The target is a BolA family transcriptional regulator from a Deltaproteobacteria bacterium.

Target sequence: MITPEEIKETLAKVLPASLIETQDLTGGGDHWQVIIVSPAFEGRGLLEQQRMVNDALKEAMNSERIHALTMKLYTPAQWEKLGS

Starting minibinder sequence: MSDMEKLMINIVLQDIMNLANSKVKSKKDAETVLKKTDELGKLINKGLAKEFRDQIIEILEEIISKAEKYEFPPENIQKLKEIKKLV

Computed backbone of the complex, before any changes:
């Protein structure tokens, strides 16, 4: 079983991020939502942003410790716009 | 198109992509895909810059490919293809 702390630590190793939020969508530790705000997403299309996250969590997904992953990905500029 | 409108399109595209990645398993999931696809169509009708349009087309092509691979209901796939034509 994977924890929210392990997900955050794993992502932080490869992505500079001002925000990483995790939510266990089912309570069972296998269906997760992540919200990530990262300057590394700047200049990259959504598909590349999703690949970056999938690559970072590849081991957990391949071992089925994460069965399903919902992603909400933003640049800092996009995140600031949502707060205004 | 304002930066807020571009962001709203990005959010709706992420929502549809997330649903496509989880495979549609219920009538409620299929209805949600159609609702989000309708939202996307309304946002696109406001006109788009060429660079942003190309990005949306690329994303829609990936979503349609996944929807076909995961055997989404045909009406969902057809709606997505119609939205792509509007871009």
């Amino acid at each position: 079983m994977i924890t929210p702390e392990e997900i955050k630590e794993t992502l932080a190793k490869v992505l500079p991020a001002s925000l990483i939020e995790t939510q266990d969508l089912t309570g069972g530790g296998d269906h997760w939502q992540v919200i990530i705000v990262s300057p590394a997403f700047e200049g990259r299309g959504l598909l590349e942003q999703q690949r970056m996250v999938n690559d970072a969590l590849k081991e957990a997904m391949n071992s089925e410790r994460i069965h399903a992953l919902t992603m909400k990905l933003y640049t800092p500029a996009q995140w600031e716009k949502l707060g205004s | 198109m304002s930066d807020m409108e571009k962001l709203m399109i990005n959010i709706v595209l992420q929502d549809i992509m997330n649903l496509a990645n989880s495979k549609v398993k219920s009538k409620k999931d299929a209805e949600t895909v159609l609702k989000k696809t309708d939202e996307l169509g309304k946002l696109i009708n406001k006109g788009l810059a060429k660079e942003f349009r190309d990005q949306i087309i690329e994303i829609l092509e990936e979503i349609i490919s996944k929807a076909e691979k995961y055997e989404f209901p045909p009406e969902n796939i057809q709606k997505l293809k119609e939205i792509k034509k509007l871009v």

All structures and effects of sequence changes described here are computed predictions, not measurements.

Problem: With the starting binder as the template, what is the effect of Asp3Thr, Gln14Glu and Ile59Thr?

Solution: The predicted effect is strongly negative, with no reliable placement on the target. In the template, Asp3 touches target Lys81, Gln14 hydrogen-bonds to the backbone of target Leu73, and Ile59 covers target Leu46 and Leu47. Glutamate lacks glutamine's hydrogen-bond donor and threonine offers less nonpolar surface than isoleucine, so either could be costly.

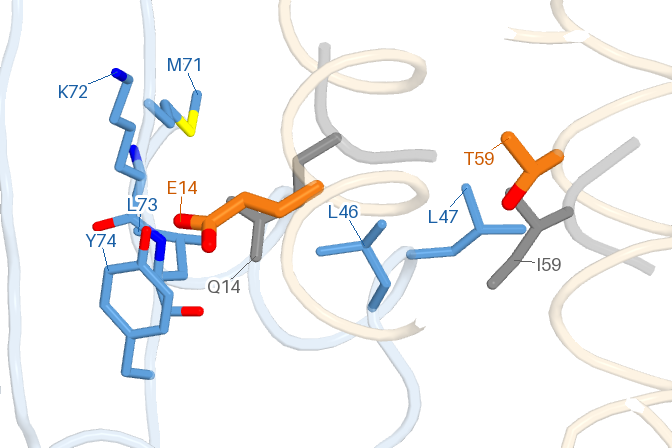
Gln14Glu and Ile59Thr are overlaid on the template's pose near target Leu46, Leu47 and Leu73, with old side chains gray, new ones orange and target residues blue. In every panel, a dashed line is a polar contact in that particular model; only those that persist from model to model count as bonds in the text.

Problem: How does the binder fare with Leu7Phe in helix 1 and Ile59Met in helix 3?

Solution: It ranks far worse. Binder Leu7 lies against target Gln78, Lys81 and Leu82, whereas Phe7 trades Lys81 for target Tyr74. Binder Met59 still meets target Leu46 and Leu47. The new shapes may fit less well, but these modest contact changes do not explain so large a drop.

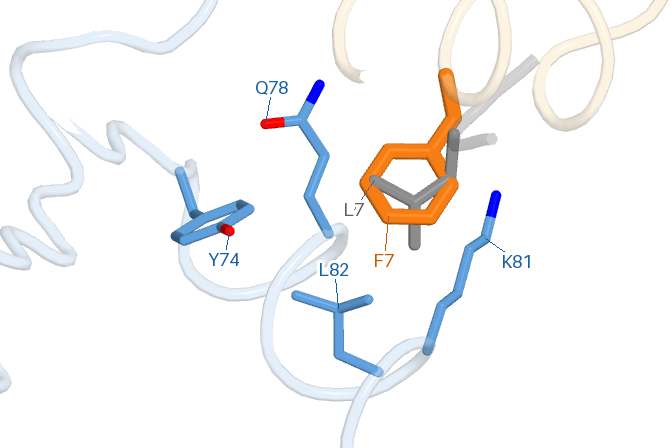
Leu7Phe is shown with target Tyr74, Gln78, Lys81 and Leu82.

Problem: What follows from Asp3Glu, Ile11Glu and Gln14Met, all in binder helix 1?

Solution: The ranking is essentially unchanged, and the template stays. Binder Glu3 still touches target Lys81. Where Ile11 only grazes the target, Glu11 forms a salt bridge with target Lys72 and a hydrogen bond to Tyr74; binder Asp15 also pairs with that lysine. Binder Met14 gives up the backbone hydrogen bond but lies across target Leu46 and Lys72 through Tyr74. Gains and losses may cancel.

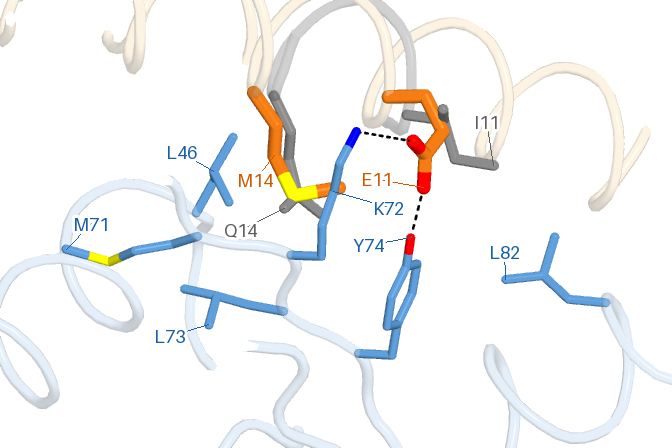
Gln14Met and Ile11Glu appear with target Leu46, Lys72, Leu73 and Tyr74.

Problem: Where does a mutant with Asn10Tyr, Leu13Lys and Gln14Arg in helix 1 rank?

Solution: Far below the template, and its position on the target is uncertain. Binder Asn10 only brushes the target, while Leu13 and Gln14 both rest on target Leu46. Placing positive charges around that nonpolar side chain is plausibly unfavorable, although the bulky tyrosine may contribute.

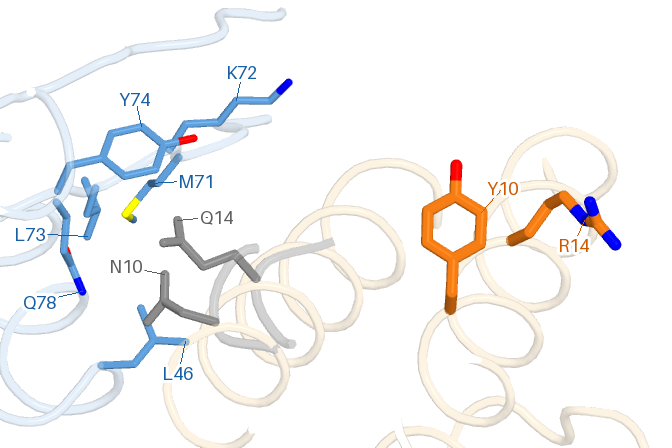
Gln14Arg and Asn10Tyr are overlaid on the template's pose near target Leu46, Leu73 and Gln78.

Problem: What do the binder replacements Ile11Gln, Met17Glu and Glu62Asp do?

Solution: The calculation strongly disfavors them and finds no dependable complex. Binder Met17 ordinarily touches target Leu47 and Gln50, and binder Glu62 reaches the same leucine from helix 3. A charge at 17 and a shorter side chain at 62 probably cover it poorly. Binder Ile11 has only faint contacts to lose.

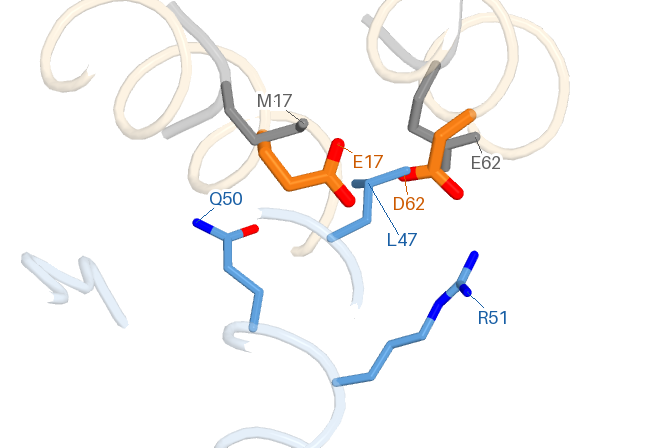
Met17Glu and Glu62Asp are drawn with target Leu47, Gln50 and Arg51.

Problem: Suppose binder helix 1 takes Leu7Ser, Asn10Phe and Gln14Val. What happens?

Solution: The mutant ranks much worse, without a trustworthy orientation. Serine is probably too small and polar to replace binder Leu7 against the target helix bearing Leu82, and valine cannot make glutamine's hydrogen bond to target Leu73. The phenylalanine's share is unknown.

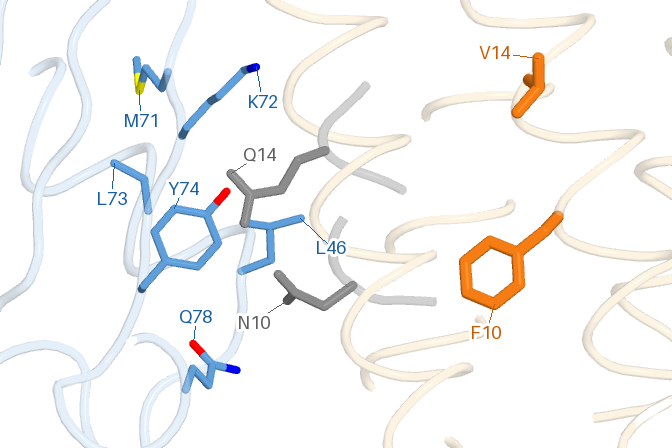
Gln14Val and Asn10Phe are superimposed on the template's pose beside target Leu46, Leu73 and Gln78.

Problem: How does the calculation treat Ile11Thr, Leu13Ile and Glu58Asp in the binder?

Solution: It disfavors them heavily and cannot place the binder reliably. In the template, Leu13 meets target Leu46, and Glu58, in helix 3, meets target Leu47. These replacements look conservative, but threonine, isoleucine and aspartate each suit a helix less than the residue they replace, so both local structure and packing may suffer.

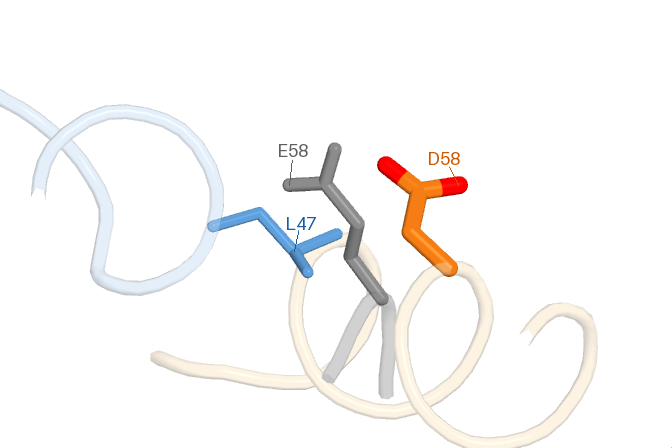
Glu58Asp is shown beside target Leu47.

Problem: What is predicted when the binder combines Leu7Phe with Glu58Arg?

Solution: A large negative effect, with no well-defined complex. The replacements alter the binder's contacts at separate patches, target Gln78, Lys81 and Leu82 for position 7 and target Leu47 for position 58. Both mutants carrying Phe7 rank poorly, suggesting that the ring fits badly, though neither tests it alone.

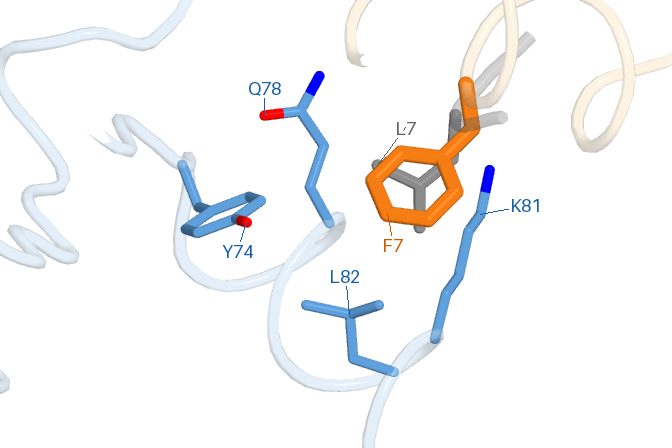
Leu7Phe appears among target Tyr74, Gln78, Lys81 and Leu82.

Problem: How do Gln14Ile and Met17Tyr, one turn apart in binder helix 1, affect the ranking?

Solution: It falls sharply, and the docking becomes uncertain. Isoleucine has no side-chain amide to bond with the backbone of target Leu73. A rigid tyrosine ring may also adapt less readily than flexible methionine to target Leu47 and Gln50.

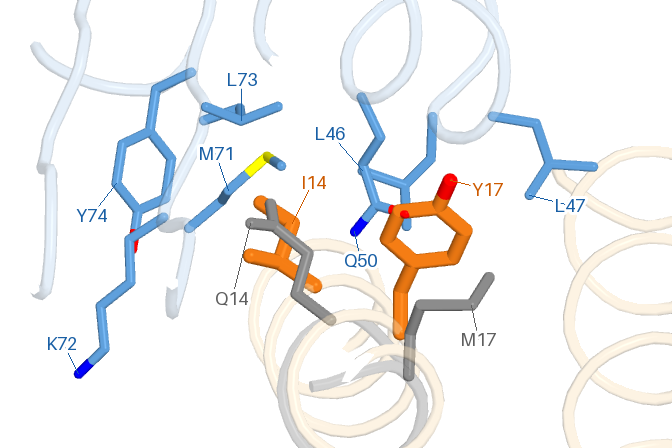
Gln14Ile and Met17Tyr are overlaid on the template's pose near target Leu46, Leu47, Gln50 and Leu73.

Problem: What comes of Ser22Leu in binder helix 1 together with Lys35Leu in helix 2?

Solution: This mutant ranks better and becomes the template. Binder Ser22 has no lasting target contact, whereas Leu22 just reaches target His31 and Ala68. Binder Leu35, like the lysine, makes no steady contact. Elsewhere, binder Gln14 settles against target Leu73, and binder Asn21 hydrogen-bonds to target Asn54 and touches Met61, while binder Ile59 leaves target Leu46. A longer contact surface along helix 1 may explain the gain, but neither replacement is isolated.

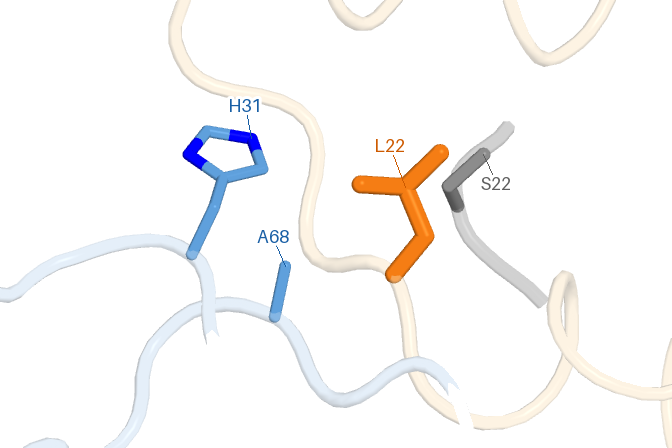
Ser22Leu is drawn with target His31 and Ala68.

Problem: How does this template respond to Leu7Asn, Val24Ile in a loop, and Gln55Asp in helix 3?

Solution: The predicted effect is strongly negative, leaving no credible placement. In the template, Gln55 touches target Leu46 and hydrogen-bonds to its backbone, which shorter aspartate may not reach. Asparagine also makes binder position 7 polar where it faces target Leu82. Binder Val24 has no persistent contact to lose.

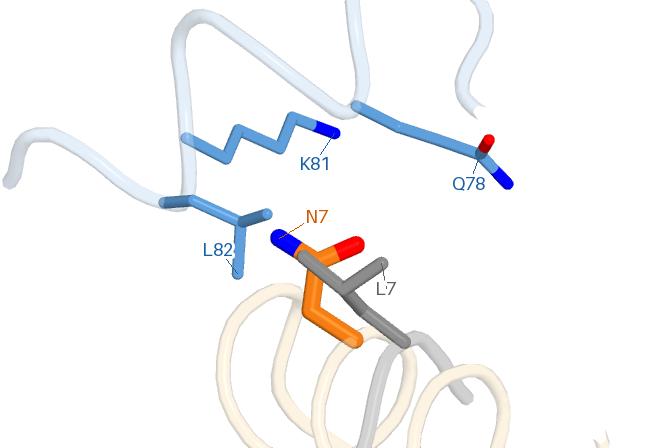
Leu7Asn is shown with target Gln78, Lys81 and Leu82.

Problem: What is the effect of Asn10Leu in binder helix 1 with Asp54Lys and Ile56Val in helix 3?

Solution: The calculation favors them, and all three enter the template. Binder Asn10 rests on target Leu46 in the preceding template, while Leu10 only skims target Leu46 and Gln78. Binder positions 54 and 56 stay off the interface. Binder Ile59 gains contact with target Leu46 and Leu47, as binder Leu13 loses the former and Met17 the latter; a salt bridge from binder Asp3 to target Lys81 also goes. This mixed exchange does not clearly explain the improvement.

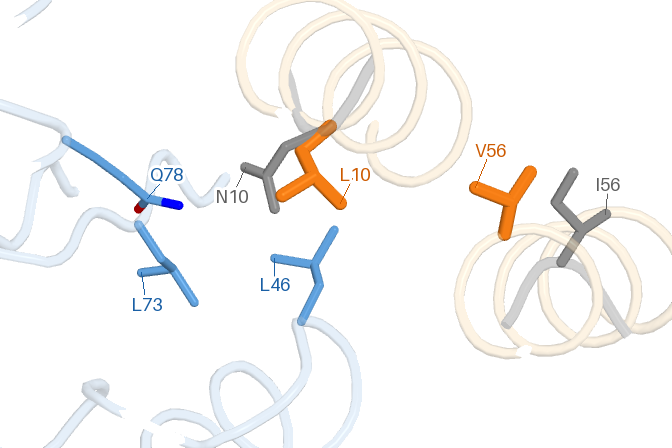
Asn10Leu and Ile56Val appear with target Leu46, Leu73 and Gln78.

Problem: Where do Met4Arg, Asn18Lys and Leu22Tyr, spread along helix 1, leave the binder?

Solution: It ranks far worse and lacks a convincing pose. In the template, Met4 lies against target Lys81, which could repel an arginine. Binder Asn18 touches target Thr70 and hydrogen-bonds to the backbone of Met71, a geometry that long, charged lysine is unlikely to reproduce. Tyrosine might also crowd target His31.

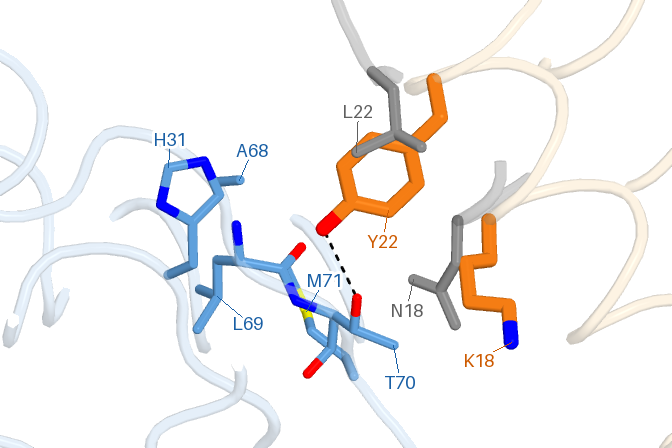
Asn18Lys and Leu22Tyr are shown near target His31, Ala68, Thr70 and Met71.

Problem: What results from Thr37Ser in binder helix 2 with Asn76Thr and Ile83Val in helix 4?

Solution: The predicted effect is positive, making this mutant the template. Binder Ser37 gains a glancing contact with target Leu46, while the helix 4 positions have none before or after. Binder Leu13 and Met17 now close on target Leu46, and binder Leu7 on target Lys81. In exchange, binder Gln55 loses its backbone hydrogen bond and Ile59 leaves target Leu46 and Leu47. The benefit may be indirect, through a subtle reseating of the helices.

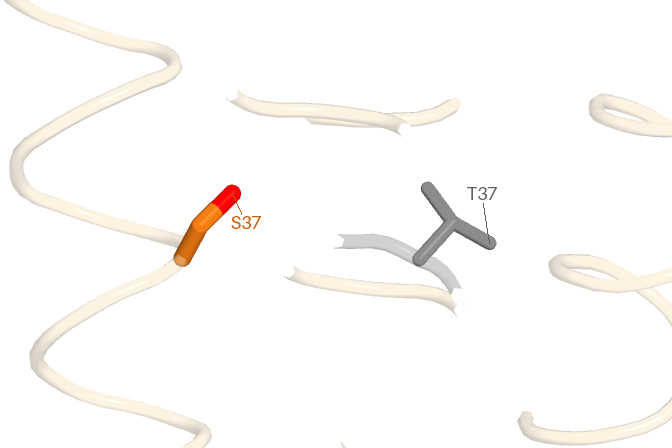
Thr37Ser is shown with the previous binder laid onto the new pose and no target residue near enough to draw.

Problem: How does a mutant carrying Gln14Leu and Leu22Ile in helix 1 compare with the template?

Solution: It is strongly disfavored, and its placement is unreliable. Leucine cannot preserve the hydrogen bond from binder Gln14 to target Leu73, and isoleucine branches nearer the backbone, perhaps spoiling the contact of binder Leu22 with target His31. Every mutant lacking Gln14 ranks far worse except the one with methionine, where added contacts may compensate.

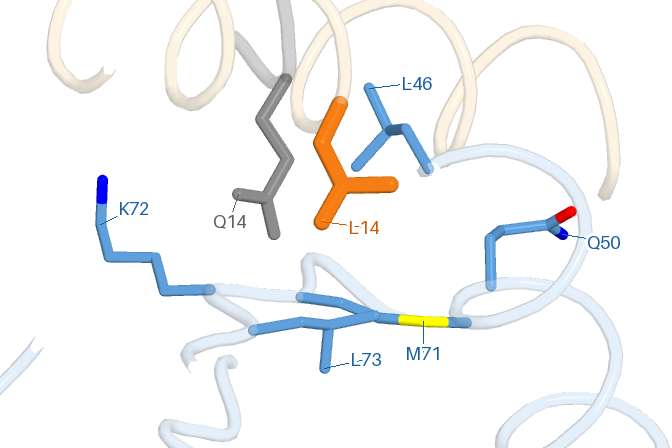
Gln14Leu is drawn with target Leu46, Gln50, Met71, Lys72 and Leu73.

Problem: What happens with Leu7Thr, Met17Ala and Asn18Tyr in binder helix 1?

Solution: The ranking drops steeply, and no clear complex emerges. Binder Met17 spans target Leu46, Leu47 and Gln50, a surface alanine is too small to cover. Threonine offers less nonpolar bulk toward target Leu82, and tyrosine probably cannot keep asparagine's bond to the backbone of target Met71. Any of these could account for the loss.

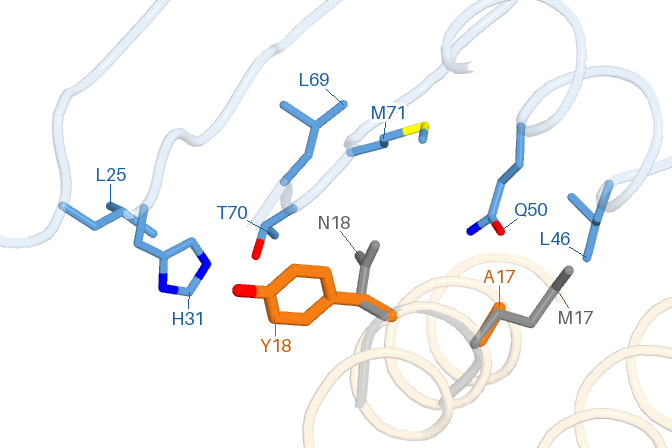
Asn18Tyr and Met17Ala are overlaid on the template's pose near target Leu46, Gln50, Thr70 and Met71.

Problem: What do Lys6Val and Leu22Ser in binder helix 1 do alongside Lys54Gly in helix 3?

Solution: Their predicted effect is large and negative. Binder Ser22 does not keep leucine's contact with target His31, while binder positions 6 and 54 remain off the interface. The binder shifts: its Asp3 leaves target Lys81 and its Leu13 and Met17 leave target Leu46, as its Gln55, Glu58 and Ile59 gain contacts around target Leu46 and Leu47. Losing Leu22 may matter, but glycine could also loosen helix 3.

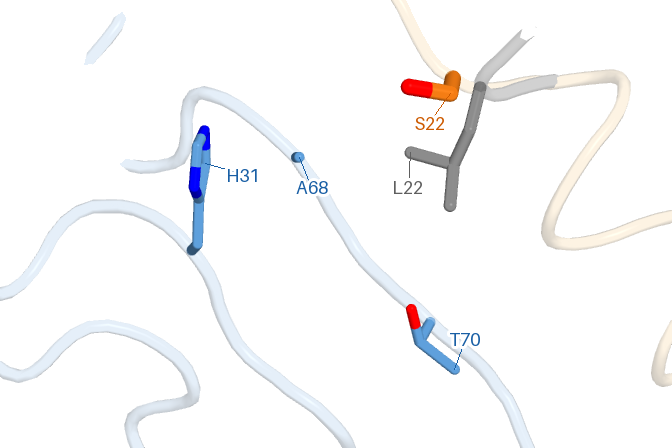
Leu22Ser appears with target His31, Ala68 and Thr70.

The best design is the template carrying Asn10Leu, Ser22Leu, Lys35Leu, Thr37Ser, Asp54Lys, Ile56Val, Asn76Thr and Ile83Val. It ranks far better than the starting binder, and its interface is predicted with confidence.

Final sequence: MSDMEKLMILIVLQDIMNLANLKVKSKKDAETVLLKSDELGKLINKGLAKEFRKQVIEILEEIISKAEKYEFPPETIQKLKEVKKLV

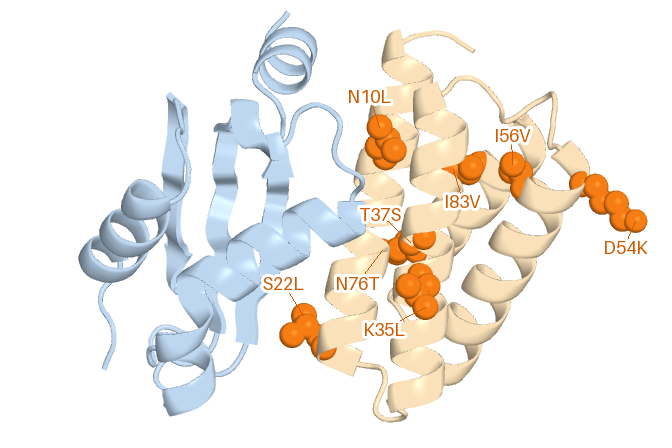
The final complex shows the target in pale blue and the binder in pale orange, with side chains that differ from the start as orange spheres.

Against this target, the predictions favor a binder whose helix 1 combines nonpolar packing with hydrogen bonds to a target strand. The amides of binder Gln14 and Asn18 bond to the backbone of target Leu73 and Met71, respectively. Nonpolar binder Leu13 and Met17 cover the target's Leu46 and Leu47 patch, whose backbone is engaged by binder Asp38 from helix 2. Toward one end, aliphatic binder Leu7 and Ile11 cover the area around target Tyr74 and Leu82, while binder Met4 and acidic Asp3 meet target Lys81. At the other, binder Leu22 reaches target His31.

The calculation generally disfavors mutants that remove those amides, put charges at binder positions 13 or 17, shrink Met17 or make it aromatic, or make position 7 polar or aromatic. The favored mutants keep these central residues and vary the rim or positions away from the interface. Because the replacements come in groups, each preference at a single position remains an inference.